A phenylalanine side chain stood out from a strand in the middle of this site, between a second phenylalanine and a leucine, with charged residues around the rim. The target was the molybdopterin synthase sulfur carrier subunit from Marinagarivorans, and the binder was a helical miniprotein of 94 residues. All structures and outcomes here were computed, not measured, with each effect judged by comparing predicted interfaces.

Target sequence: MSSIKLCFFAALSESLGVRDENYPLDSTISLDALKKALTQRGQHWQALADPSILCAINQEMAAGNPDINPNDEVAFFPPVTGG

Starting binder: ESVLEIFERYYGAANPALESLIDMLYELAEKVKNAKSEEEILRLLENNRRAVREFLEEEGVSEDNARALMYMLKVLHKQFMKDWKERRAAEASQ

This is the structural model for those sequences.
Amino acid sequence: MSSIKLCFFAALSESLGVRDENYPLDSTISLDALKKALTQRGQHWQALADPSILCAINQEMAAGNPDINPNDEVAFFPPVTGG
Amino acid sequence: ESVLEIFERYYGAANPALESLIDMLYELAEKVKNAKSEEEILRLLENNRRAVREFLEEEGVSEDNARALMYMLKVLHKQFMKDWKERRAAEASQ
């Protein structure tokens, strides 16, 4: 069984009630597809739809809509305020 | 926008306790630019990781915030190494 590791941080982890999760994944999907699947879980997951959510894949900041492969680690951080 | 600039915006100057952290990271960035070997960078990164963890503990940063900051630090360190390797490869091809 293949999976990816999801990590949620700071206020995002608090609002979702989860810090880490193994997410079953047998084939490549895009970051946008992953976010869409997660937001469909329920109302409190809608925070991930905010385009200012920061994402890192395998400890590299994601830009655009990169692919996610089995065994990857995907980290989500809440939106950055200010500018 | 660089990872360091993202880190600064995310945890930046609005919080005086974290201003020293940002200064430490900019100092590290300069040292990495001048590093001459992978061994030197690995030493700089490890020393920085230890110093940042100690700083967060001394400042009483919550476990949740420390977890986030230390993860972002790993992201930053990985980018510093990647950038250094790319610069060295570009110089070698000149």

The binder's fourth helix lay across the target's Phe77 and Phe9, while its first helix reached the target's Leu54, Met61 and the loop from Pro78 to Val80. Each step made a pair of binder edits to the running best, initially the starting design.

## Step 1: Lys78Asn and Lys82Glu

Both lysines, on the fourth helix, formed salt bridges with the target's Glu60. Lys78 also lay against target residues Gln59 and Glu60 and hydrogen-bonded to the Asn58 backbone. With both replaced, predicted binding was weaker, and the edits were dropped. Asn78 made only a hydrogen bond to the target's Gln59 backbone, and Glu82 sat near Glu60. Trading attraction for repulsion probably contributed.

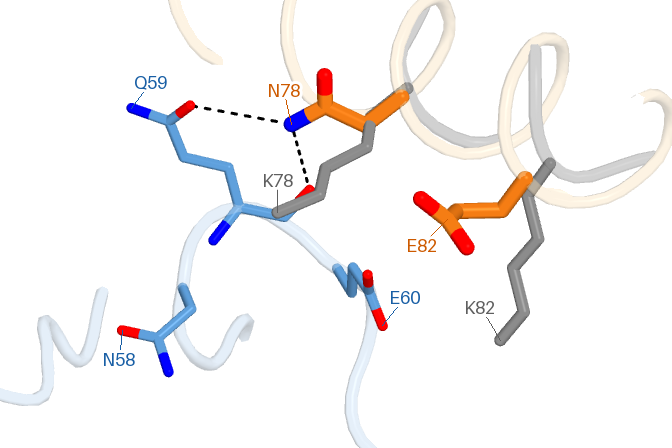
Lys78Asn and Lys82Glu beside target Asn58, Gln59 and Glu60, with old side chains gray, new ones orange and target residues blue. The close-ups each come from a single predicted structure, whose polar contacts are dashed; some don't hold up in repeat predictions, and the text doesn't count them.

## Step 2: Arg67Glu and Ala90Ser

On the fourth helix, Arg67 hydrogen-bonded to the target's Phe8 and Arg19 backbones, rested on Phe9 and Arg19 despite the latter's like charge, and paired with Asp20. Ala90 had no steady contact. This variant was predicted to bind worse and was set aside. Glu67 kept Phe9 and formed a salt bridge with Arg19, but the binder's Glu63 lost its own bridge there, and its Val3 left the target's Met61. The new charge pair apparently could not replace arginine's network.

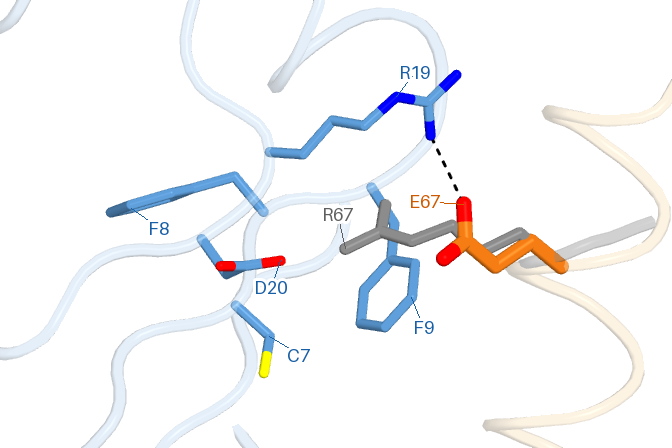
Arg67Glu with target Phe8, Phe9, Arg19 and Asp20.

## Step 3: Gly12Leu and Lys85Glu

Neither Gly12, on the first helix, nor Lys85, on the fourth, touched the target consistently. Predicted binding was essentially unchanged, so the running best stood. The new side chains also made no lasting contact, which likely explained the tolerance.

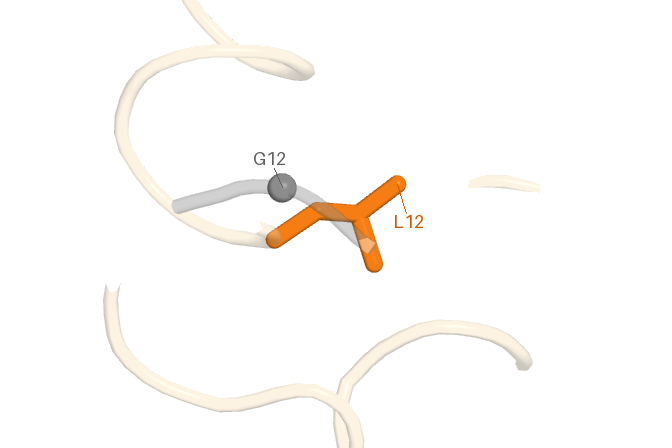
Gly12Leu, with no target residue near enough to draw.

## Step 4: Arg67Asn and Ala68Gly

These edits shortened Arg67, with its network around the target's Arg19, and Ala68, which sat against the target's Phe9. The pair was predicted to impair binding severely and was discarded. Asn67 only grazed Phe9 and Arg19, Gly68 only brushed Phe9 and Phe77, and the binder's Glu63 lost its salt bridge. Asparagine was probably too short, and glycine may also have loosened the helix.

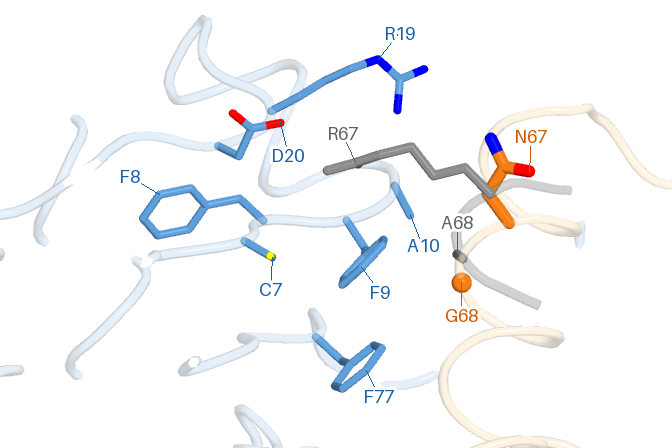
Arg67Asn and Ala68Gly with target Phe8, Phe9, Arg19, Asp20 and Phe77.

## Step 5: Tyr71Leu and Lys74Asn

Tyr71, midway along the fourth helix, nestled among the target's Phe9, Gln59, Glu73, Ala75 and Phe77 and hydrogen-bonded to Glu73. Lys74 just reached the target's Gln59. The variant was predicted to bind far more weakly and was not kept. It had no reliable modelled placement, so its contacts could not be read. Leucine lacks both a flat ring and a hydrogen-bond donor in its side chain, a plausible but unproven cause.

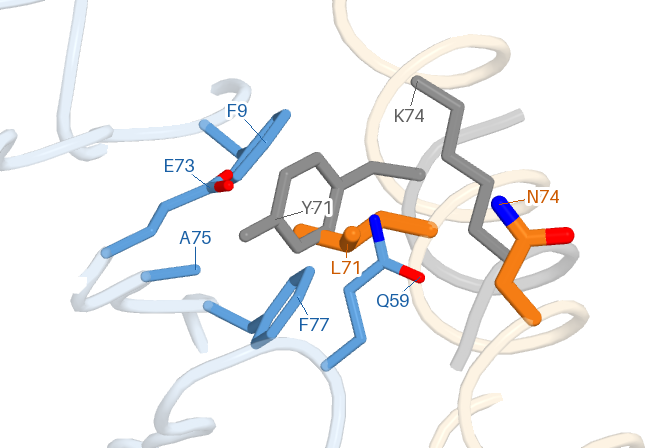
Tyr71Leu and Lys74Asn with target Phe9, Gln59, Glu73, Ala75 and Phe77.

## Step 6: Ala68Met and Met72Phe

A helical turn apart, Ala68 touched the target's Phe9 and Met72 its Phe77. Together the edits were predicted to improve binding, and this design became the running best. Met68 spread over target Phe9, Ala10, Phe77 and Pro78, whereas Phe72 only skimmed Phe77, and the binder's Tyr71 slipped off Gln59. Fuller coverage of the nonpolar patch was the likely benefit, though neither edit was tested alone.

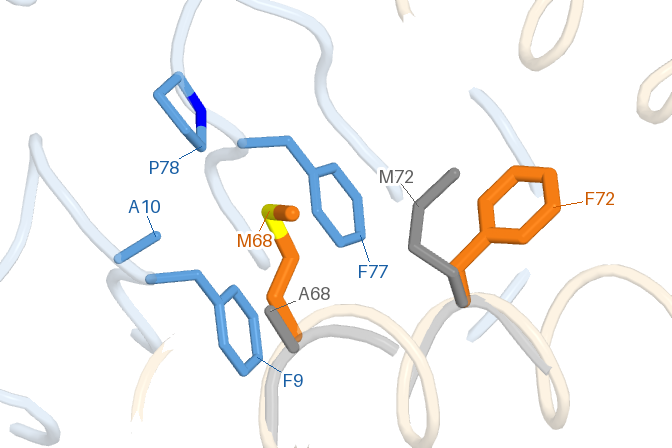
Ala68Met and Met72Phe with target Phe9, Ala10, Phe77 and Pro78.

## Step 7: Ile22Val and Tyr71His

Ile22, on the second helix, had no steady target contact. Tyr71 now touched target Phe9, Glu73, Ala75 and Phe77, retaining its hydrogen bond. The new design was predicted to bind more tightly, and both edits were carried forward.

His71 kept Phe9, Phe77 and the bond to Glu73, while Val22 stayed clear of the target. The binder's Phe72 settled onto target Leu54 and Phe77, and its Tyr10 gained a hydrogen bond to the target's Ser52 backbone. The helices may have seated differently, but either edit could have been responsible.

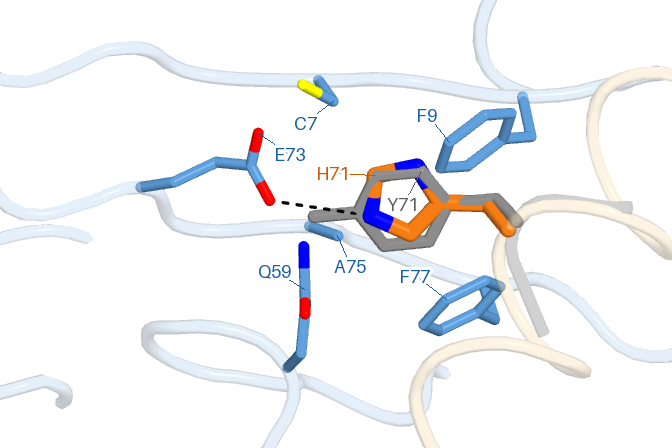
Tyr71His with target Phe9, Gln59, Glu73, Ala75 and Phe77.

## Step 8: His71Tyr and Met81Lys

His71 lay against the target's Phe9 and Phe77 and bonded to Glu73; Met81, further along the helix, had no regular contact. Predicted binding hardly moved, and the running best was retained. Tyr71 kept the hydrogen bond and added packing on target Gln59, Glu73 and Ala75, while the binder's Tyr11 lost the target's Pro79. Lys81 found no partner. Either ring seemed adequate, so histidine alone was an unlikely explanation for the previous gain.

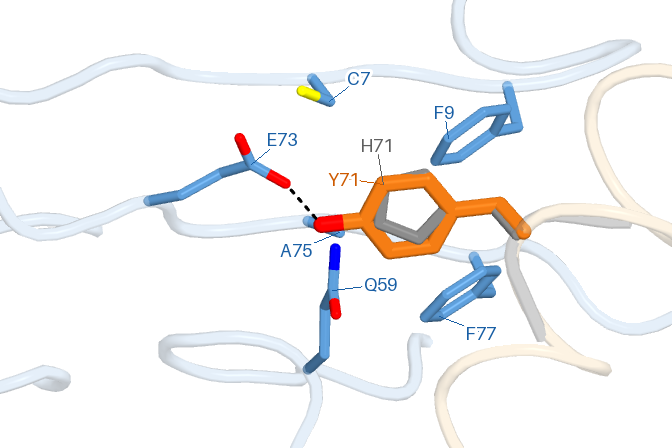
His71Tyr with target Phe9, Gln59, Glu73, Ala75 and Phe77.

## Step 9: Tyr11Leu and Arg67Glu

By now Tyr11, on the first helix, hydrogen-bonded to the target's Pro78 backbone and covered Pro79 and Val80. Arg67 still held target Phe8, Phe9, Arg19 and Asp20. Predicted binding was much weaker, and the pair was rejected.

Leu11 made no steady contact, and Glu67 again engaged only Phe9 and Arg19. The binder's Tyr10 shifted from target Ser52 to Pro78 and Val80, and its Ile6 left the target's Leu54. The drop exceeded that in step 2, suggesting a role for Tyr11, although the backgrounds differed.

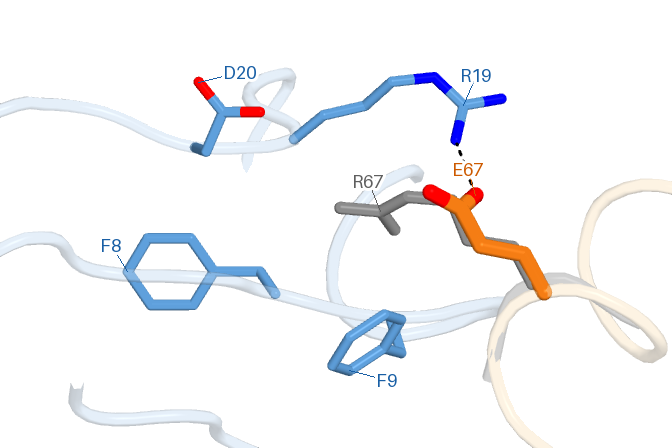
Arg67Glu with target Phe8, Phe9, Arg19 and Asp20.

## Step 10: Glu57Arg and Met81Lys

Glu57, on the third helix, and Met81 both lacked steady target contacts. The variant was predicted to bind about as well and was not adopted. Neither new side chain engaged the target. The binder's Ala14 gained contact with target Val80, while its Lys82 lost the salt bridge to Glu60, hinting that this outer bridge was dispensable.

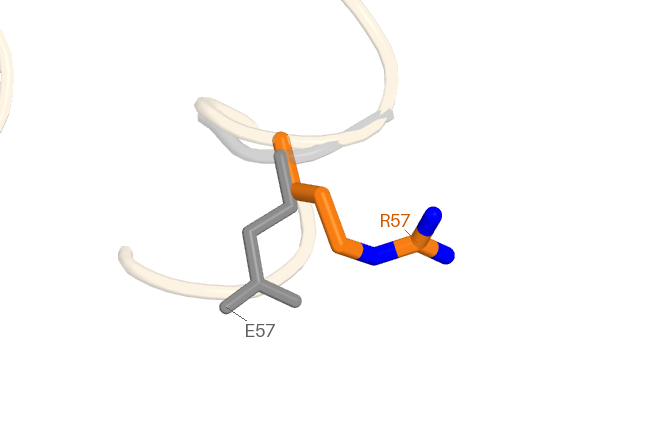
Glu57Arg, with no target residue within drawing range.

## Step 11: Asn47Ala and His71Tyr

Asn47 sat on the third helix without a target partner, while His71 touched the target's phenylalanines and bonded to Glu73. The edits were expected neither to help nor to hurt, and were left behind. Ala47 made no steady contact, and Tyr71 regained its broader footprint, which apparently added little.

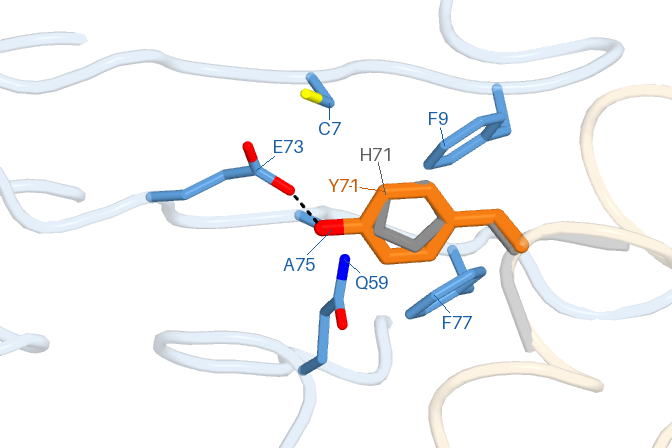
His71Tyr among target Phe9, Gln59, Glu73, Ala75 and Phe77.

## Step 12: Asn34Gly and His71Tyr

Here the same exchange of His71, beside target Phe9, Glu73 and Phe77, accompanied an edit to Asn34, a second-helix residue off the interface. Predicted binding stayed level, as did the running best. Gly34 remained uninvolved, Tyr71 made its familiar contacts, and the binder's Tyr11 again lost target Pro79. The two rings looked interchangeable.

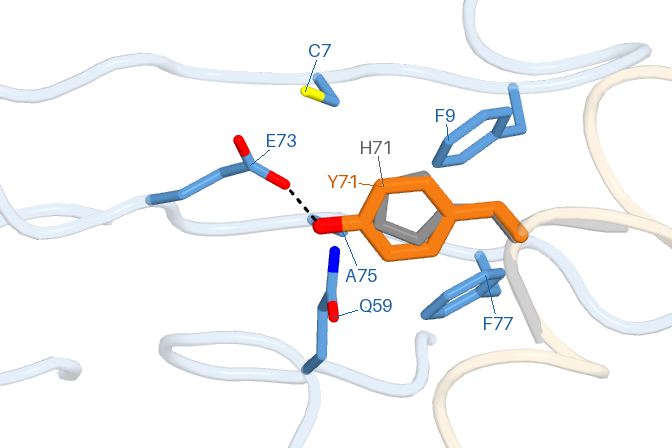
His71Tyr near target Phe9, Gln59, Glu73, Ala75 and Phe77.

## Step 13: Phe72Met and Phe80Met

Phe72 had come to span the target's Leu54, Met61 and Phe77, whereas the binder's Phe80 had no steady contact. This design was predicted to bind more weakly and was dropped. Met72 reached only Phe77, though the binder's His71 picked up target Ala75. The broad ring probably filled this hydrophobic surface better, but Phe80Met could also have disturbed the binder's own packing.

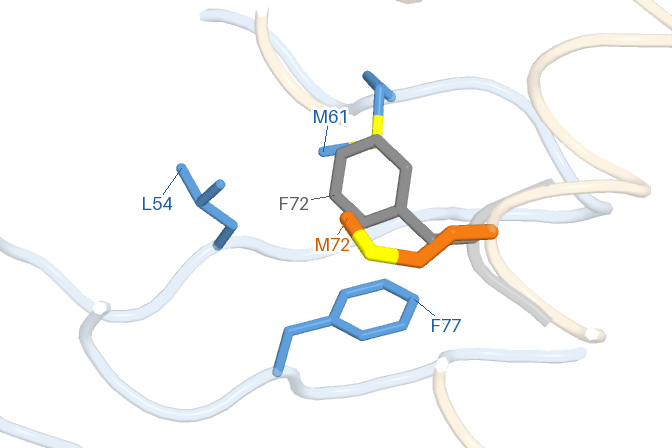
Phe72Met with target Leu54, Met61 and Phe77.

## Step 14: Ala14Ser and His71Asn

The binder's Ala14, on the first helix, brushed target Val80, and His71 joined its contacts on Phe9 and Phe77 to a bond with Glu73. The pair was expected to hurt binding greatly and was not retained. Asn71 still touched both phenylalanines but lost the hydrogen bond, the binder's Lys74 left target Gln59, and Ser14 only grazed target Thr81. Losing the ring and its reach to Glu73 seemed the likelier cause.

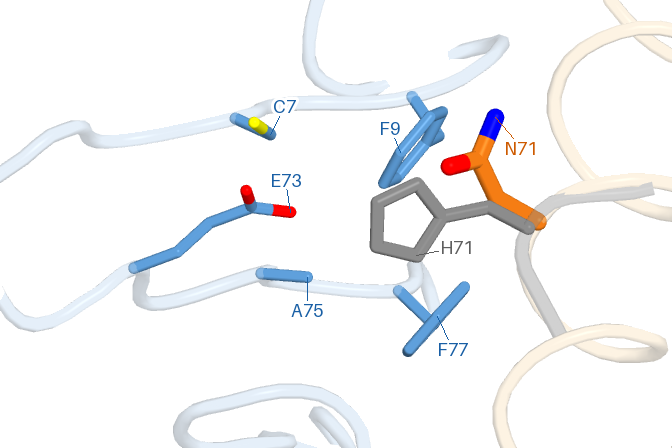
His71Asn with target Phe9, Glu73, Ala75 and Phe77.

## Step 15: Phe72Thr and Lys78Arg

Phe72 covered target Leu54, Met61 and Phe77, and Lys78 engaged the target's Asn58 backbone, Gln59 and Glu60. The variant was predicted to bind far worse, leaving the running best in place.

Thr72 touched only Phe77. Arg78 kept its packing and salt bridge but lost the backbone hydrogen bond. The binder's Tyr10 moved from target Ser52 and Pro79 to Pro78, and new contacts from its Arg9 to target Gly83 and its His71 to target Ala75 did not compensate. Threonine probably left the hydrophobic patch underfilled, though arginine may have shared the cost.

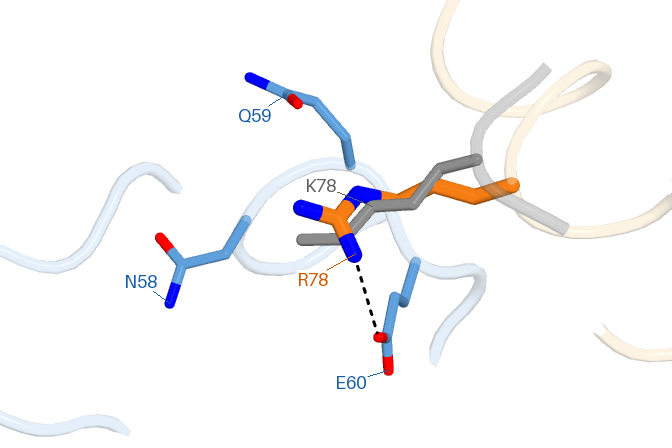
Lys78Arg with target Asn58, Gln59 and Glu60.

## Step 16: Val3Phe and His71Gln

Val3, early in the first helix, rested on the target's Met61, and His71 on Phe9 and Phe77 with its bond to Glu73. Predicted binding fell sharply, and the edits were discarded.

Phe3 and Gln71 kept all those contacts, so these did not explain the drop. Elsewhere, the binder's Phe72, Tyr11 and Lys74 lost target Met61, Pro79 and Gln59, respectively. Phe3 may have crowded Phe72, or flexible glutamine may have been a poor substitute for a ring.

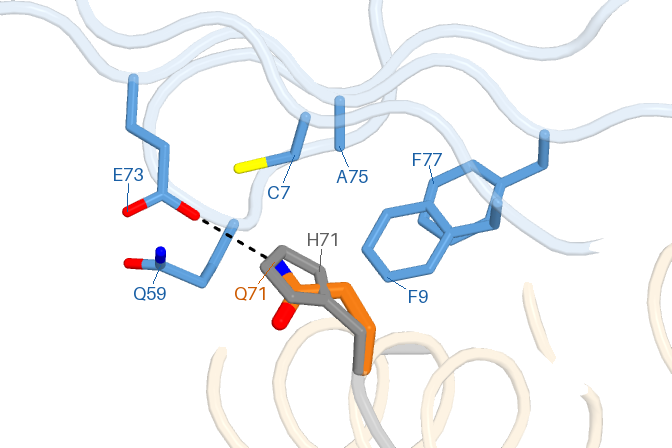
His71Gln with target Phe9, Gln59, Glu73, Ala75 and Phe77.

## What the predictions favored

The overall best came from step 7 and carried Ile22Val, Ala68Met, Tyr71His and Met72Phe. It had a confidently modelled interface and was predicted to bind far better than the starting design.

Final binder: ESVLEIFERYYGAANPALESLVDMLYELAEKVKNAKSEEEILRLLENNRRAVREFLEEEGVSEDNARMLMHFLKVLHKQFMKDWKERRAAEASQ

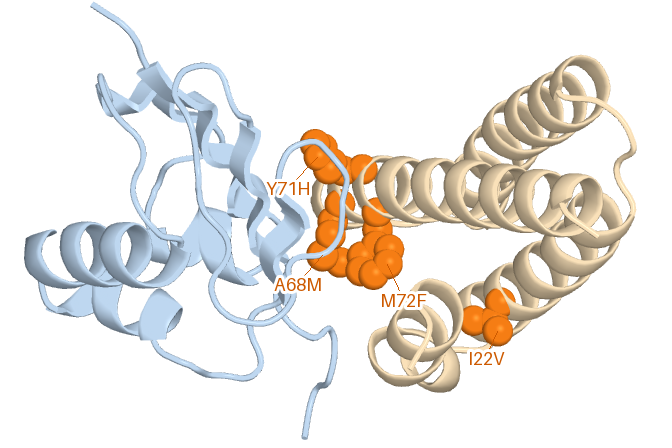
The final complex, with the target pale blue, the binder pale orange and side chains that differ from the start as orange spheres.

Because edits came in pairs, the preferences at single positions remained inferences. The predictions favored large nonpolar side chains around the target's Phe9 and Phe77: methionine at binder position 68, and phenylalanine at 72 extending to target Leu54 and Met61. At binder position 71, they favored an aromatic ring able to hydrogen-bond to target Glu73, with histidine and tyrosine serving similarly.

At the rim, they favored the binder's Arg67 for the target's exposed backbone and Asp20, its Lys78 for the target's Asn58 backbone and Glu60, and its Tyr11 for the loop at target Pro78. Edits away from the interface generally offered little. The changes to avoid were those seen in designs with weaker predicted binding: a shorter or acidic residue at binder position 67, glycine at 68, loss of the ring at 11, 71 or 72, and negative charge facing the target's Glu60.